A nanobody on a DUF5640 domain protein, followed trial by trial

The target is a DUF5640 domain-containing protein from the bacterium Arcticibacterium luteifluviistationis; "DUF" marks a domain of unknown function. The binder is a nanobody, a single antibody domain that reaches its target mainly through three loops, CDR1, CDR2 and CDR3. Structures and outcomes here are computed, not measured: they are what a structure prediction model expects, and real binding may differ.

Target sequence: MGTRSHYFEMDKKTRIYTLLSTSLFILFYFGIKHFQEINFESEIIGVWESKALNQEKFSFNFKDNKVVEIYNGDLLLEMNYSIGDVLIELIENDLVIKTYQYEIDGSVLTLEEKGDKLNFYKKEN

The site is mostly a face of β-strands. Its middle is oily, with target residues Ala52, Leu53, Phe58, Phe60, Tyr71, Leu76, Leu77, Tyr100 and Leu118. Around that lie charged target residues: Glu56, Glu69, Glu92, Glu113 and Asp116 are negative, Lys98 and Lys114 positive. A binder here has to fill the greasy centre and match the charges at the edge.

Starting nanobody: QVQLVESGGGLVQAGGSLRLSCAASESISSFEAMGWFRQAPGPEREFVATILWIGGRTYYRNSVKGRFTISRDNAKNTVYLQMNNMKPEDTAVYYCAASDNWLSFLLGLSLYWGQGTQVTVSS

The two are predicted to dock like this:
């Protein structure tokens, strides 16, 4: 039997470093996953604009729990909203008054209802 | 087929009032939005006012806010535009419009249209 204490010390040291490294990668992975989930909800925040009739513009301004509808620079309405994985719900007086399927792909927000898809483009700050 | 028939247009002096009506061939509760657009000579059609299927909810172009009032009567399948304190710049053909989708209405997409009614405001 060779120097068993030398092999144990090297193997144990290597295993400890491997466990520490693996643990750091796992913590980093879950940190990234949690950050991605938070960022997903935060991606809706901001101004999303589409063209209306006659070169006029319609915008959603999504804030924390409120969304503001803006037509050609004029405030039309402020409503509560909720957002899940695939749905946005517009809320008035504690009632869901509208539901959209949504997708965010970079600077494009797509709202879908009744088979119609409407694209909105993120306005830079 | 959805039919929208406007009435109540005509000639009015500045500062006067008119009431437009839009009768629908179907129950107006089947639409998410109904309202009014107008077209003066030269410019494209512009939004004036809308009323949503959520009772009492209304939107107005800023230039008519406080002067025009949109309302509906579900029993008569009719939407009204009360136009007060009229100005020469309100002169246009007024169109009733309806949509199954309120965002499409606000974006001016996929609307049912009436034939229009002329409104003329003399100075």
């Amino acid at each position: 039997m060779g120097t068993r204490s030398h092999y144990f010390e090297m193997d144990k040291k290597t295993r400890i470093y491997t466990l520490l490294s693996t643990s750091l990668f796992i913590l980093f992975y879950f940190g990234i996953k949690h950050f991605q989930e938070i960022n997903f909800e935060s991606e809706i925040i901001g101004v999303w604009e589409s063209k209306a009739l006659n070169q006029e513009k319609f915008s959603f301004n999504f804030k924390d729990n409120k969304v503001v509808e803006i037509y050609n620079g004029d405030l039309l309405l402020e409503m509560n909203y909720s957002i899940g994985d695939v749905l946005i719900e517009l809320i008035e007086n504690d009632l869901v008054i509208k539901t959209y399927q949504y997708e965010i792909d970079g600077s494009v927000l797509t709202l879908e209802e009744k088979g119609d898809k409407l694209n909105f483009y993120k306005k830079e700050n | 087929q959805v039919q929208l028939v406007e009435s109540g247009g005509g000639l009015v002096q500045a500062g006067g009032s008119l009431r437009l009506s839009c009768a629908a061939s179907e129950s107006i509760s089947s639409f998410e939005a109904m309202g009014w657009f107008r077209q003066a000579p030269g410019p494209e059609r512009e939004f004036v006012a809308t009323i949503l299927w959520i009772g009492g909810r209304t939107y107005y172009r800023n230039s008519v806010k406080g002067r025009f009032t949109i309302s509906r009567d579900n029993a008569k399948n009719t939407v009204y535009l009360q136009m007060n304190n009229m100005k020469p710049e309100d002169t246009a053909v007024y169109y009733c419009a309806a949509s199954d989708n309120w965002l499409s209405f606000l974006l001016g997409l996929s609307l049912y249209w009436g034939q229009g009614t002329q409104v003329t405001v003399s100075s």

Numbering runs straight along each chain, not by an antibody scheme. In the starting model, CDR3 covers the oily centre, with Leu103, Leu106 and Leu107 pressed against it, while CDR1 and CDR2 work mostly at the charged rim. Each trial changes the working design, meaning the best one so far.

Trial 1 is E32L + Y59L. Glu32, in CDR1, forms salt bridges with the target's Lys98 and Lys114, though it also sits near the like-charged Glu113. Tyr59, in CDR2, packs against the target's Leu76 and Leu77. The double mutant is less likely to bind, by the model, and the working design stays. The model can't settle on a reliable pose, so there are no new contacts to read. Leucine can't form a salt bridge with the lysines, which may be part of the problem, but the two mutations can't be separated.

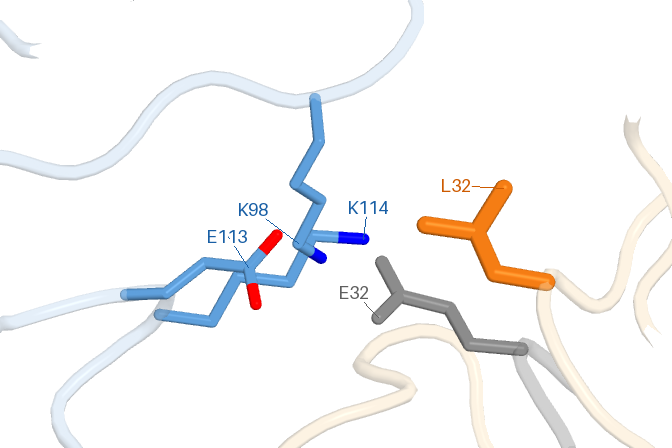
E32L, with the old side chain in gray, the new one in orange, and the target's Lys98, Glu113 and Lys114 in blue. The close-ups each come from a single predicted structure, whose polar contacts are dashed; the text counts only contacts that most of the models share.

Trial 2 is R57L + N101H. Arg57, in CDR2, lies along the target's Leu77 and forms a salt bridge with its Glu92. Asn101, in CDR3, makes only light contact with the target's Glu113 and Asp116. The predicted effect is negative, and the working design is kept. Again no dependable pose emerges. Leu57 is still greasy but has no charge to offer Glu92, a plausible cost, though His101 may share the blame.

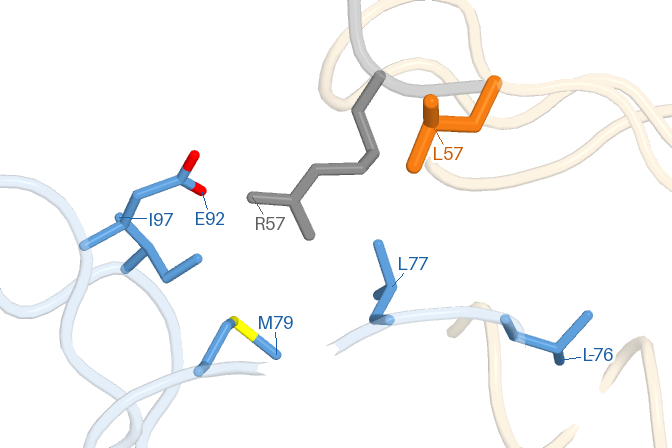
R57L, shown with the target's Leu76, Leu77, Met79, Glu92 and Ile97.

Trial 3 is L106P + L107S, two neighbors in CDR3. Leu106 packs on the target's Phe58, and Leu107 on its Ala52, Phe58 and Leu118. By the model this version is less likely to bind, so it isn't carried forward. Pro106 still covers Phe58 and adds Tyr71, but Ser107 only grazes the oily surface. Nearby, Arg57 loses Leu77, and Leu103 loses Phe58 and Leu118. Serine is small and polar, probably a poor filler for a greasy spot.

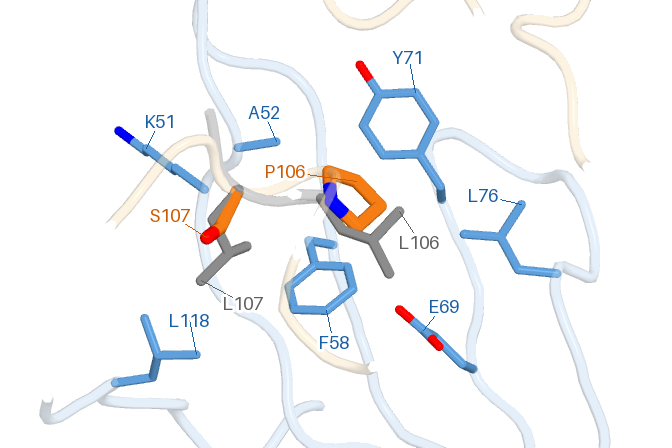
L106P and L107S, shown with the target's Lys51, Ala52, Phe58, Glu69, Tyr71, Leu76 and Leu118.

Trial 4 is E32D + S104R + L111N. Glu32 holds Lys98 and Lys114 as before, Ser104 lightly touches the target's Asp116, and Leu111 has no steady contact with the target. The prediction is essentially level, and the working design stays. Asp32 keeps the salt bridge with Lys98 but not the one with Lys114. Arg104 now packs on Asp116, its opposite in charge, while Asn111 still touches nothing steadily. Trp102 gives up Glu69 and Leu90, so gains and losses may simply cancel.

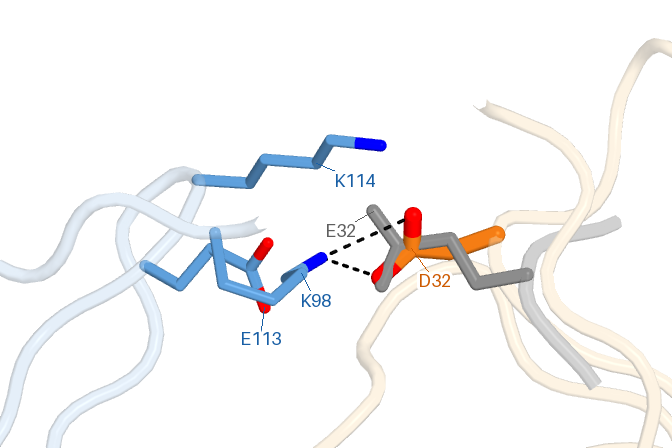
E32D, shown with the target's Lys98, Glu113 and Lys114.

Trial 5 is I54A + L103I + G108P. Ile54, in CDR2, packs on the target's Ile97. Leu103, in CDR3, is buried among its Phe58, Phe60, Tyr100 and Leu118, and Gly108 brushes its Leu53. The predicted effect is negative, and the working design holds. The model gives no trustworthy pose. Alanine offers less oily surface than isoleucine, which may hurt, but with three mutations at once no single one can be blamed.

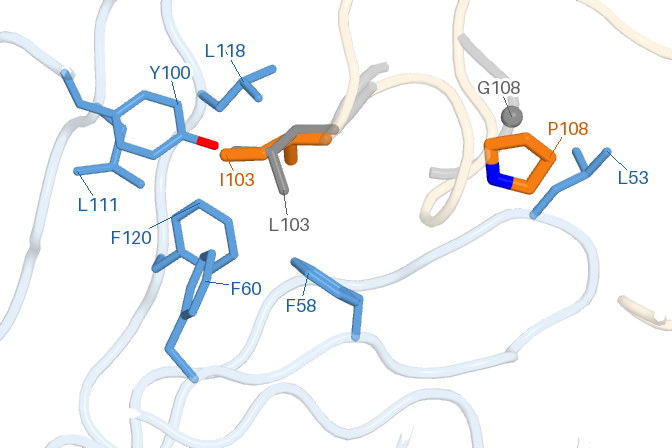
L103I and G108P, shown with the target's Leu53, Phe58, Phe60, Tyr100, Leu111, Leu118 and Phe120.

Trial 6 is N101G alone, at the CDR3 position that lightly touches the target's Glu113 and Asp116. This one is more likely to bind, by the model, and becomes the working design. Gly101 itself touches little, just Glu113 and Lys114. Elsewhere, Arg57's side chain swaps its salt bridge with Glu92 for a hydrogen bond to the backbone of Leu76, Tyr59 reaches Tyr71, and Asp100 packs on Lys114. Glu32 loses Lys114 and Ile54 loses Ile97. The contacts don't clearly explain the gain; glycine's flexibility may let the loop settle better.

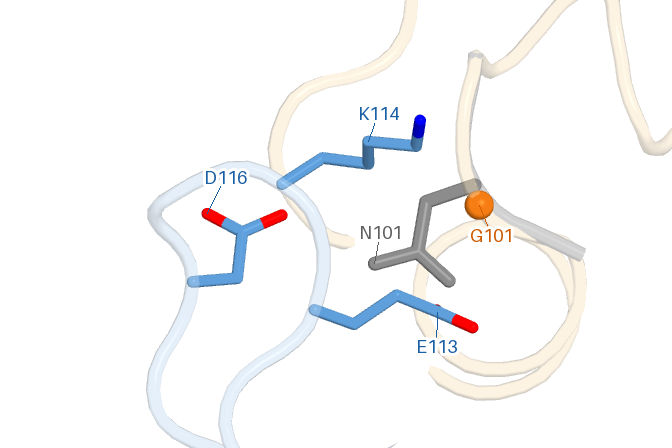
N101G, shown with the target's Glu113, Lys114 and Asp116.

Trial 7 is E32D + W102F. Glu32 now pairs with Lys98 only. Trp102, in CDR3, packs on the target's Glu69, Leu77 and Lys98 and hydrogen-bonds to its Tyr100. The pair is less likely to bind, by the model, and is dropped. Asp32 keeps the Lys98 salt bridge, but Phe102 is left with only a backbone hydrogen bond to Glu113. Arg57 regains Glu92 but loses its bond to Leu76, and Tyr59 loses Tyr71. Phenylalanine is smaller than tryptophan and its side chain can't hydrogen-bond, which fits the lost contacts.

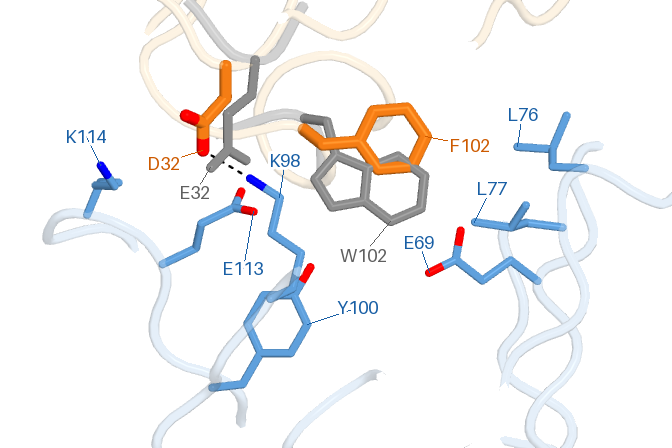
E32D and W102F, shown with the target's Glu69, Leu76, Leu77, Lys98, Tyr100, Glu113 and Lys114.

Trial 8 is S104Q. In the working design, Ser104 hydrogen-bonds to the target's Glu113 through its backbone, and to Glu113 and Asp116 through its side chain. The predicted effect is close to nil, so the working design stays. Gln104 keeps the backbone bond and the one to Asp116, adds a side-chain bond to the backbone of Glu113, and packs on Lys114 and Asp116. Arg57 returns to Glu92, while Trp102 loses Glu69. One polar side chain replaces another here, which may be why little changes.

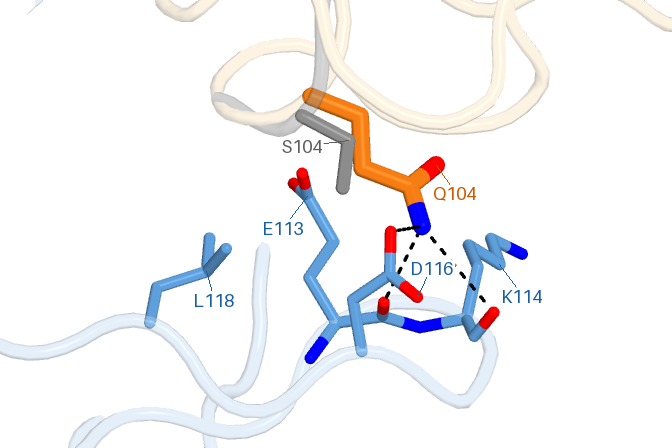
S104Q, shown with the target's Glu113, Lys114, Asp116 and Leu118.

Trial 9 is D100R, in CDR3, where Asp100 packs on the target's Lys114. The model sees no real difference, and the working design is unchanged. Arg100 only skims Lys114. Meanwhile Ile54 regains Ile97, and Arg57 trades its bond to the Leu76 backbone for the salt bridge with Glu92. Losing a negative charge beside a lysine may be offset by these shifts.

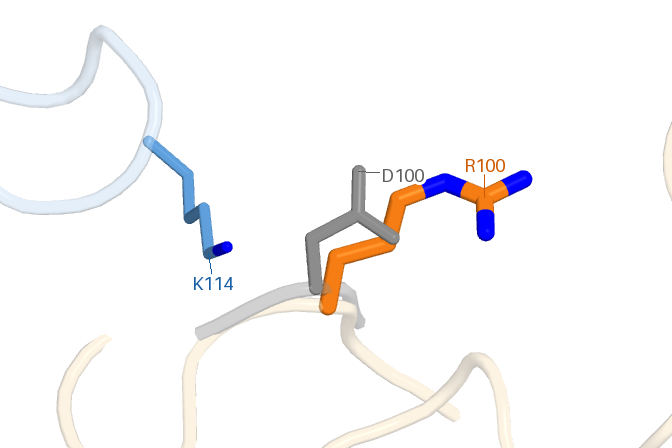
D100R, shown with the target's Lys114.

Trial 10 is L103Y + L107R. Leu103 packs on the target's Phe58, Phe60, Tyr100, Glu113 and Leu118, and its backbone hydrogen-bonds to Glu113. Leu107 packs on Ala52 and Leu118. The double mutant is much less likely to bind, by the model, and is not kept. No reliable pose is left. Arg107 would put a charge against an oily surface, a likely penalty, though Tyr103 could be just as much at fault.

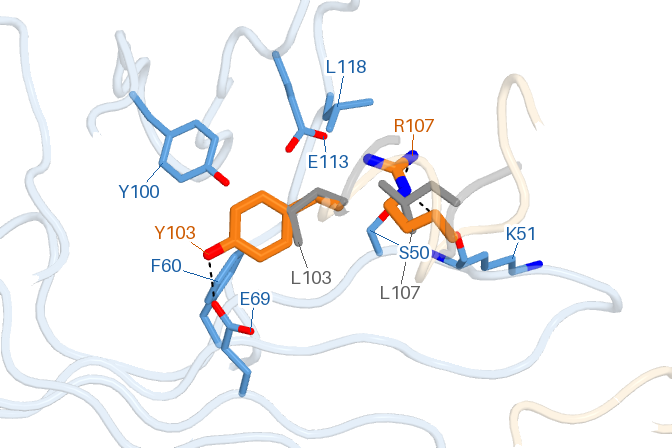
L103Y and L107R, shown with the target's Ser50, Lys51, Phe60, Glu69, Tyr100, Glu113 and Leu118.

Trial 11 is L103G + L109A. Leu103 sits in the same oily cluster, and Leu109, also in CDR3, packs on the target's Leu118. The predicted effect is strongly negative, and the working design remains. Once more the pose can't be trusted. Both mutations strip away greasy surface, and glycine has no side chain to fill the space Leu103 occupied.

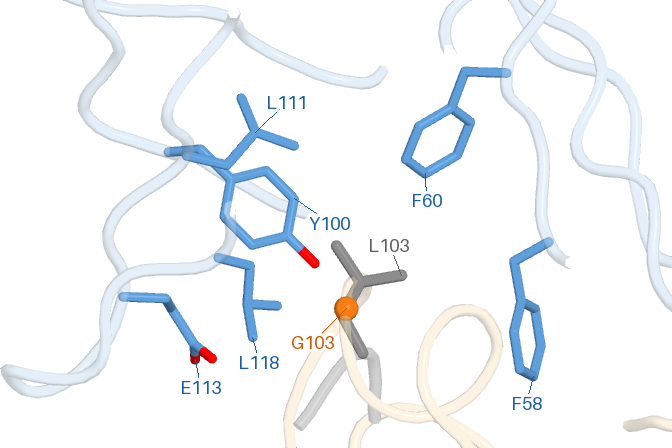
L103G, shown with the target's Phe58, Phe60, Tyr100, Leu111, Glu113 and Leu118.

Trial 12 is D100R + L106I. Asp100 packs on Lys114 and Leu106 on Phe58. This pair is more likely to bind, by the model, and becomes the working design. Arg100 barely meets Lys114, but Ile106 covers Phe58, Tyr71 and Leu76. Glu44, in the framework, gains contact with the target's Asn54, and Ile54 with Ile97; Tyr59 loses Tyr71, and Lys65 its salt bridge with Asp74. D100R alone made no difference in trial 9, so L106I looks like the likelier source, though it isn't tested alone.

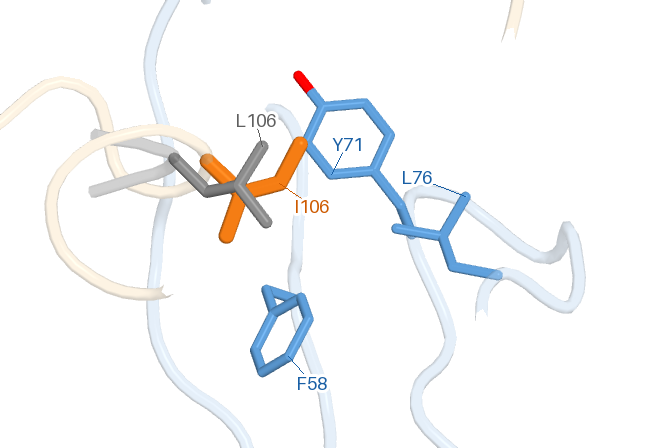
L106I, shown with the target's Phe58, Tyr71 and Leu76.

Trial 13 is E32D + W102F, the pair from trial 7, now beside Arg100 and Ile106. Glu32 pairs with Lys98. Trp102 hydrogen-bonds to Glu69, packs on Leu76, and bonds to Glu113 through its backbone. This time the predicted effect is positive, and the pair joins the working design. Asp32 now bridges to Lys114. Phe102 packs on Phe58 and Lys98 and keeps the backbone bond, while Tyr59 gains hydrogen bonds to Glu69 and Lys98. Ile54 loses Ile97. An aromatic ring suits a spot beside Phe58, a contact Phe102 lacked in trial 7.

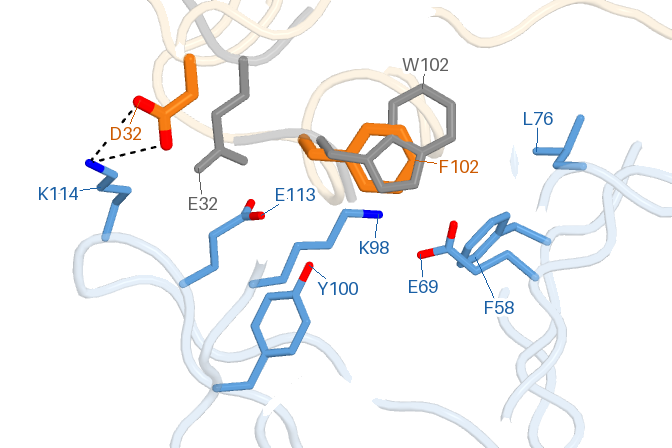
E32D and W102F, shown with the target's Phe58, Glu69, Leu76, Lys98, Tyr100, Glu113 and Lys114.

Trial 14 is G101A, where Gly101 lightly touches Glu113 and Lys114. It is much less likely to bind, by the model, and the working design stands. Ala101 actually packs more firmly on Glu113, but Tyr59 loses its bonds to Glu69 and Lys98, and Asp32 ends up near the like-charged Glu113. Even one added methyl group may be too much for this tight stretch of loop.

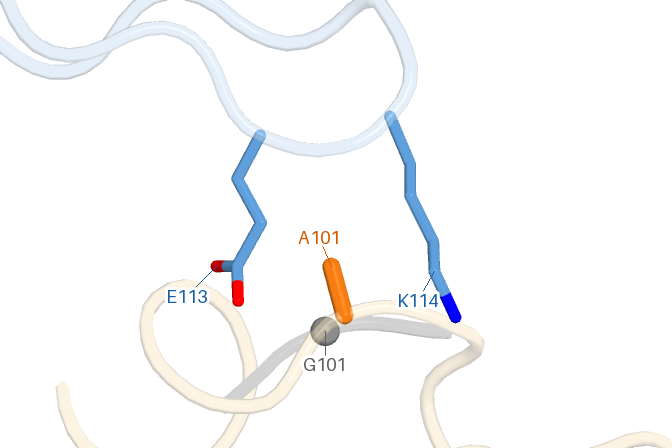
G101A, shown with the target's Glu113 and Lys114.

Trial 15 is G101H + L103I. Gly101 makes its usual light contacts, and Leu103 packs deep among the target's Phe58, Phe60, Tyr100, Leu111, Leu118 and Phe120. The predicted effect is strongly negative, and nothing is carried forward. The model finds no reliable pose. Histidine is far bulkier than glycine, a likely handicap, but the share due to Ile103 is unknown.

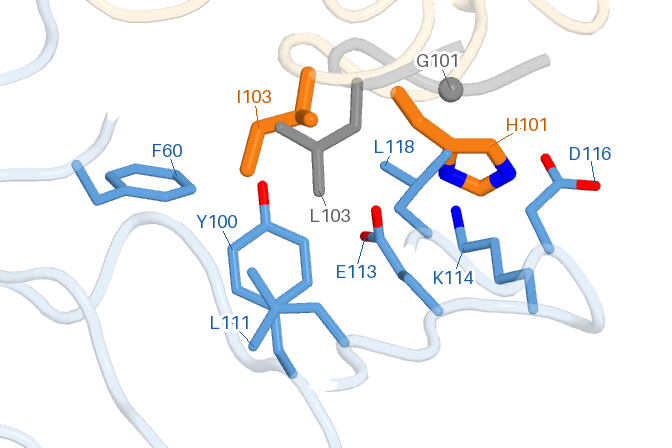
G101H and L103I, shown with the target's Phe60, Tyr100, Leu111, Glu113, Lys114, Asp116 and Leu118.

Trial 16 is R57K + S104Q + L111D. Arg57 packs on Leu77 and pairs with Glu92, Ser104 hydrogen-bonds to Glu113, and Leu111 has no steady contact. The triple mutant is more likely to bind, by the model, and becomes the working design. Lys57 keeps the salt bridge and packs on both Leu77 and Glu92. Gln104 keeps only its backbone bond, and Asp111 still touches nothing steadily. Arg100 now packs on Lys114, bonds to its backbone and pairs with Asp116. Lysine preserves the positive charge that Glu92 favors, but the gain can't be pinned on one mutation.

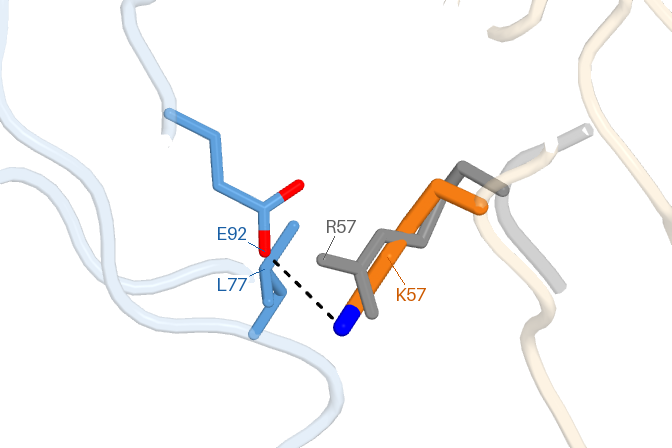
R57K, shown with the target's Leu77 and Glu92.

That last design is the best of the run, and by the model it is far more likely to bind than the starting one. It carries E32D, R57K, D100R, N101G, W102F, S104Q, L106I and L111D.

Final nanobody: QVQLVESGGGLVQAGGSLRLSCAASESISSFDAMGWFRQAPGPEREFVATILWIGGKTYYRNSVKGRFTISRDNAKNTVYLQMNNMKPEDTAVYYCAASRGFLQFILGLSDYWGQGTQVTVSS

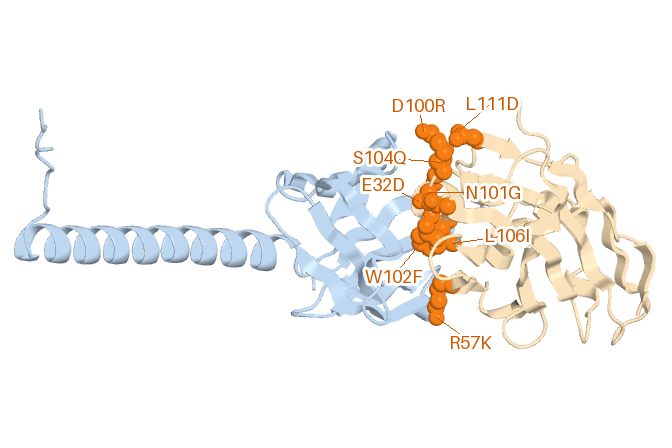
The whole final complex, with the target in pale blue, the binder in pale orange, and the side chains that differ from the start as orange spheres.

What does this target want from a binder? The predictions favor a greasy CDR3 core. Leu103 is central: isoleucine, tyrosine and glycine all came with losses there, though always alongside another mutation. Position 107 also favors leucine, since serine and arginine both appeared in losing pairs. Position 106 seems to suit isoleucine, and 102 an aromatic residue, with phenylalanine's value depending on its surroundings.

At the rim, the predictions favor a positive side chain at 57, facing Glu92, and a negative one at 32, facing Lys98 and Lys114. Arginine at 100 is acceptable and can reach Asp116. Position 104 tolerates a polar residue, its backbone bond to Glu113 mattering at least as much as its side chain appears to.

Position 101 gives the clearest lesson, because two mutations were tried there alone: glycine helped, and adding back a single methyl group did great harm. What to avoid, then, is bulk at 101, polar or charged groups at 107, and the loss of charge at 32 or 57.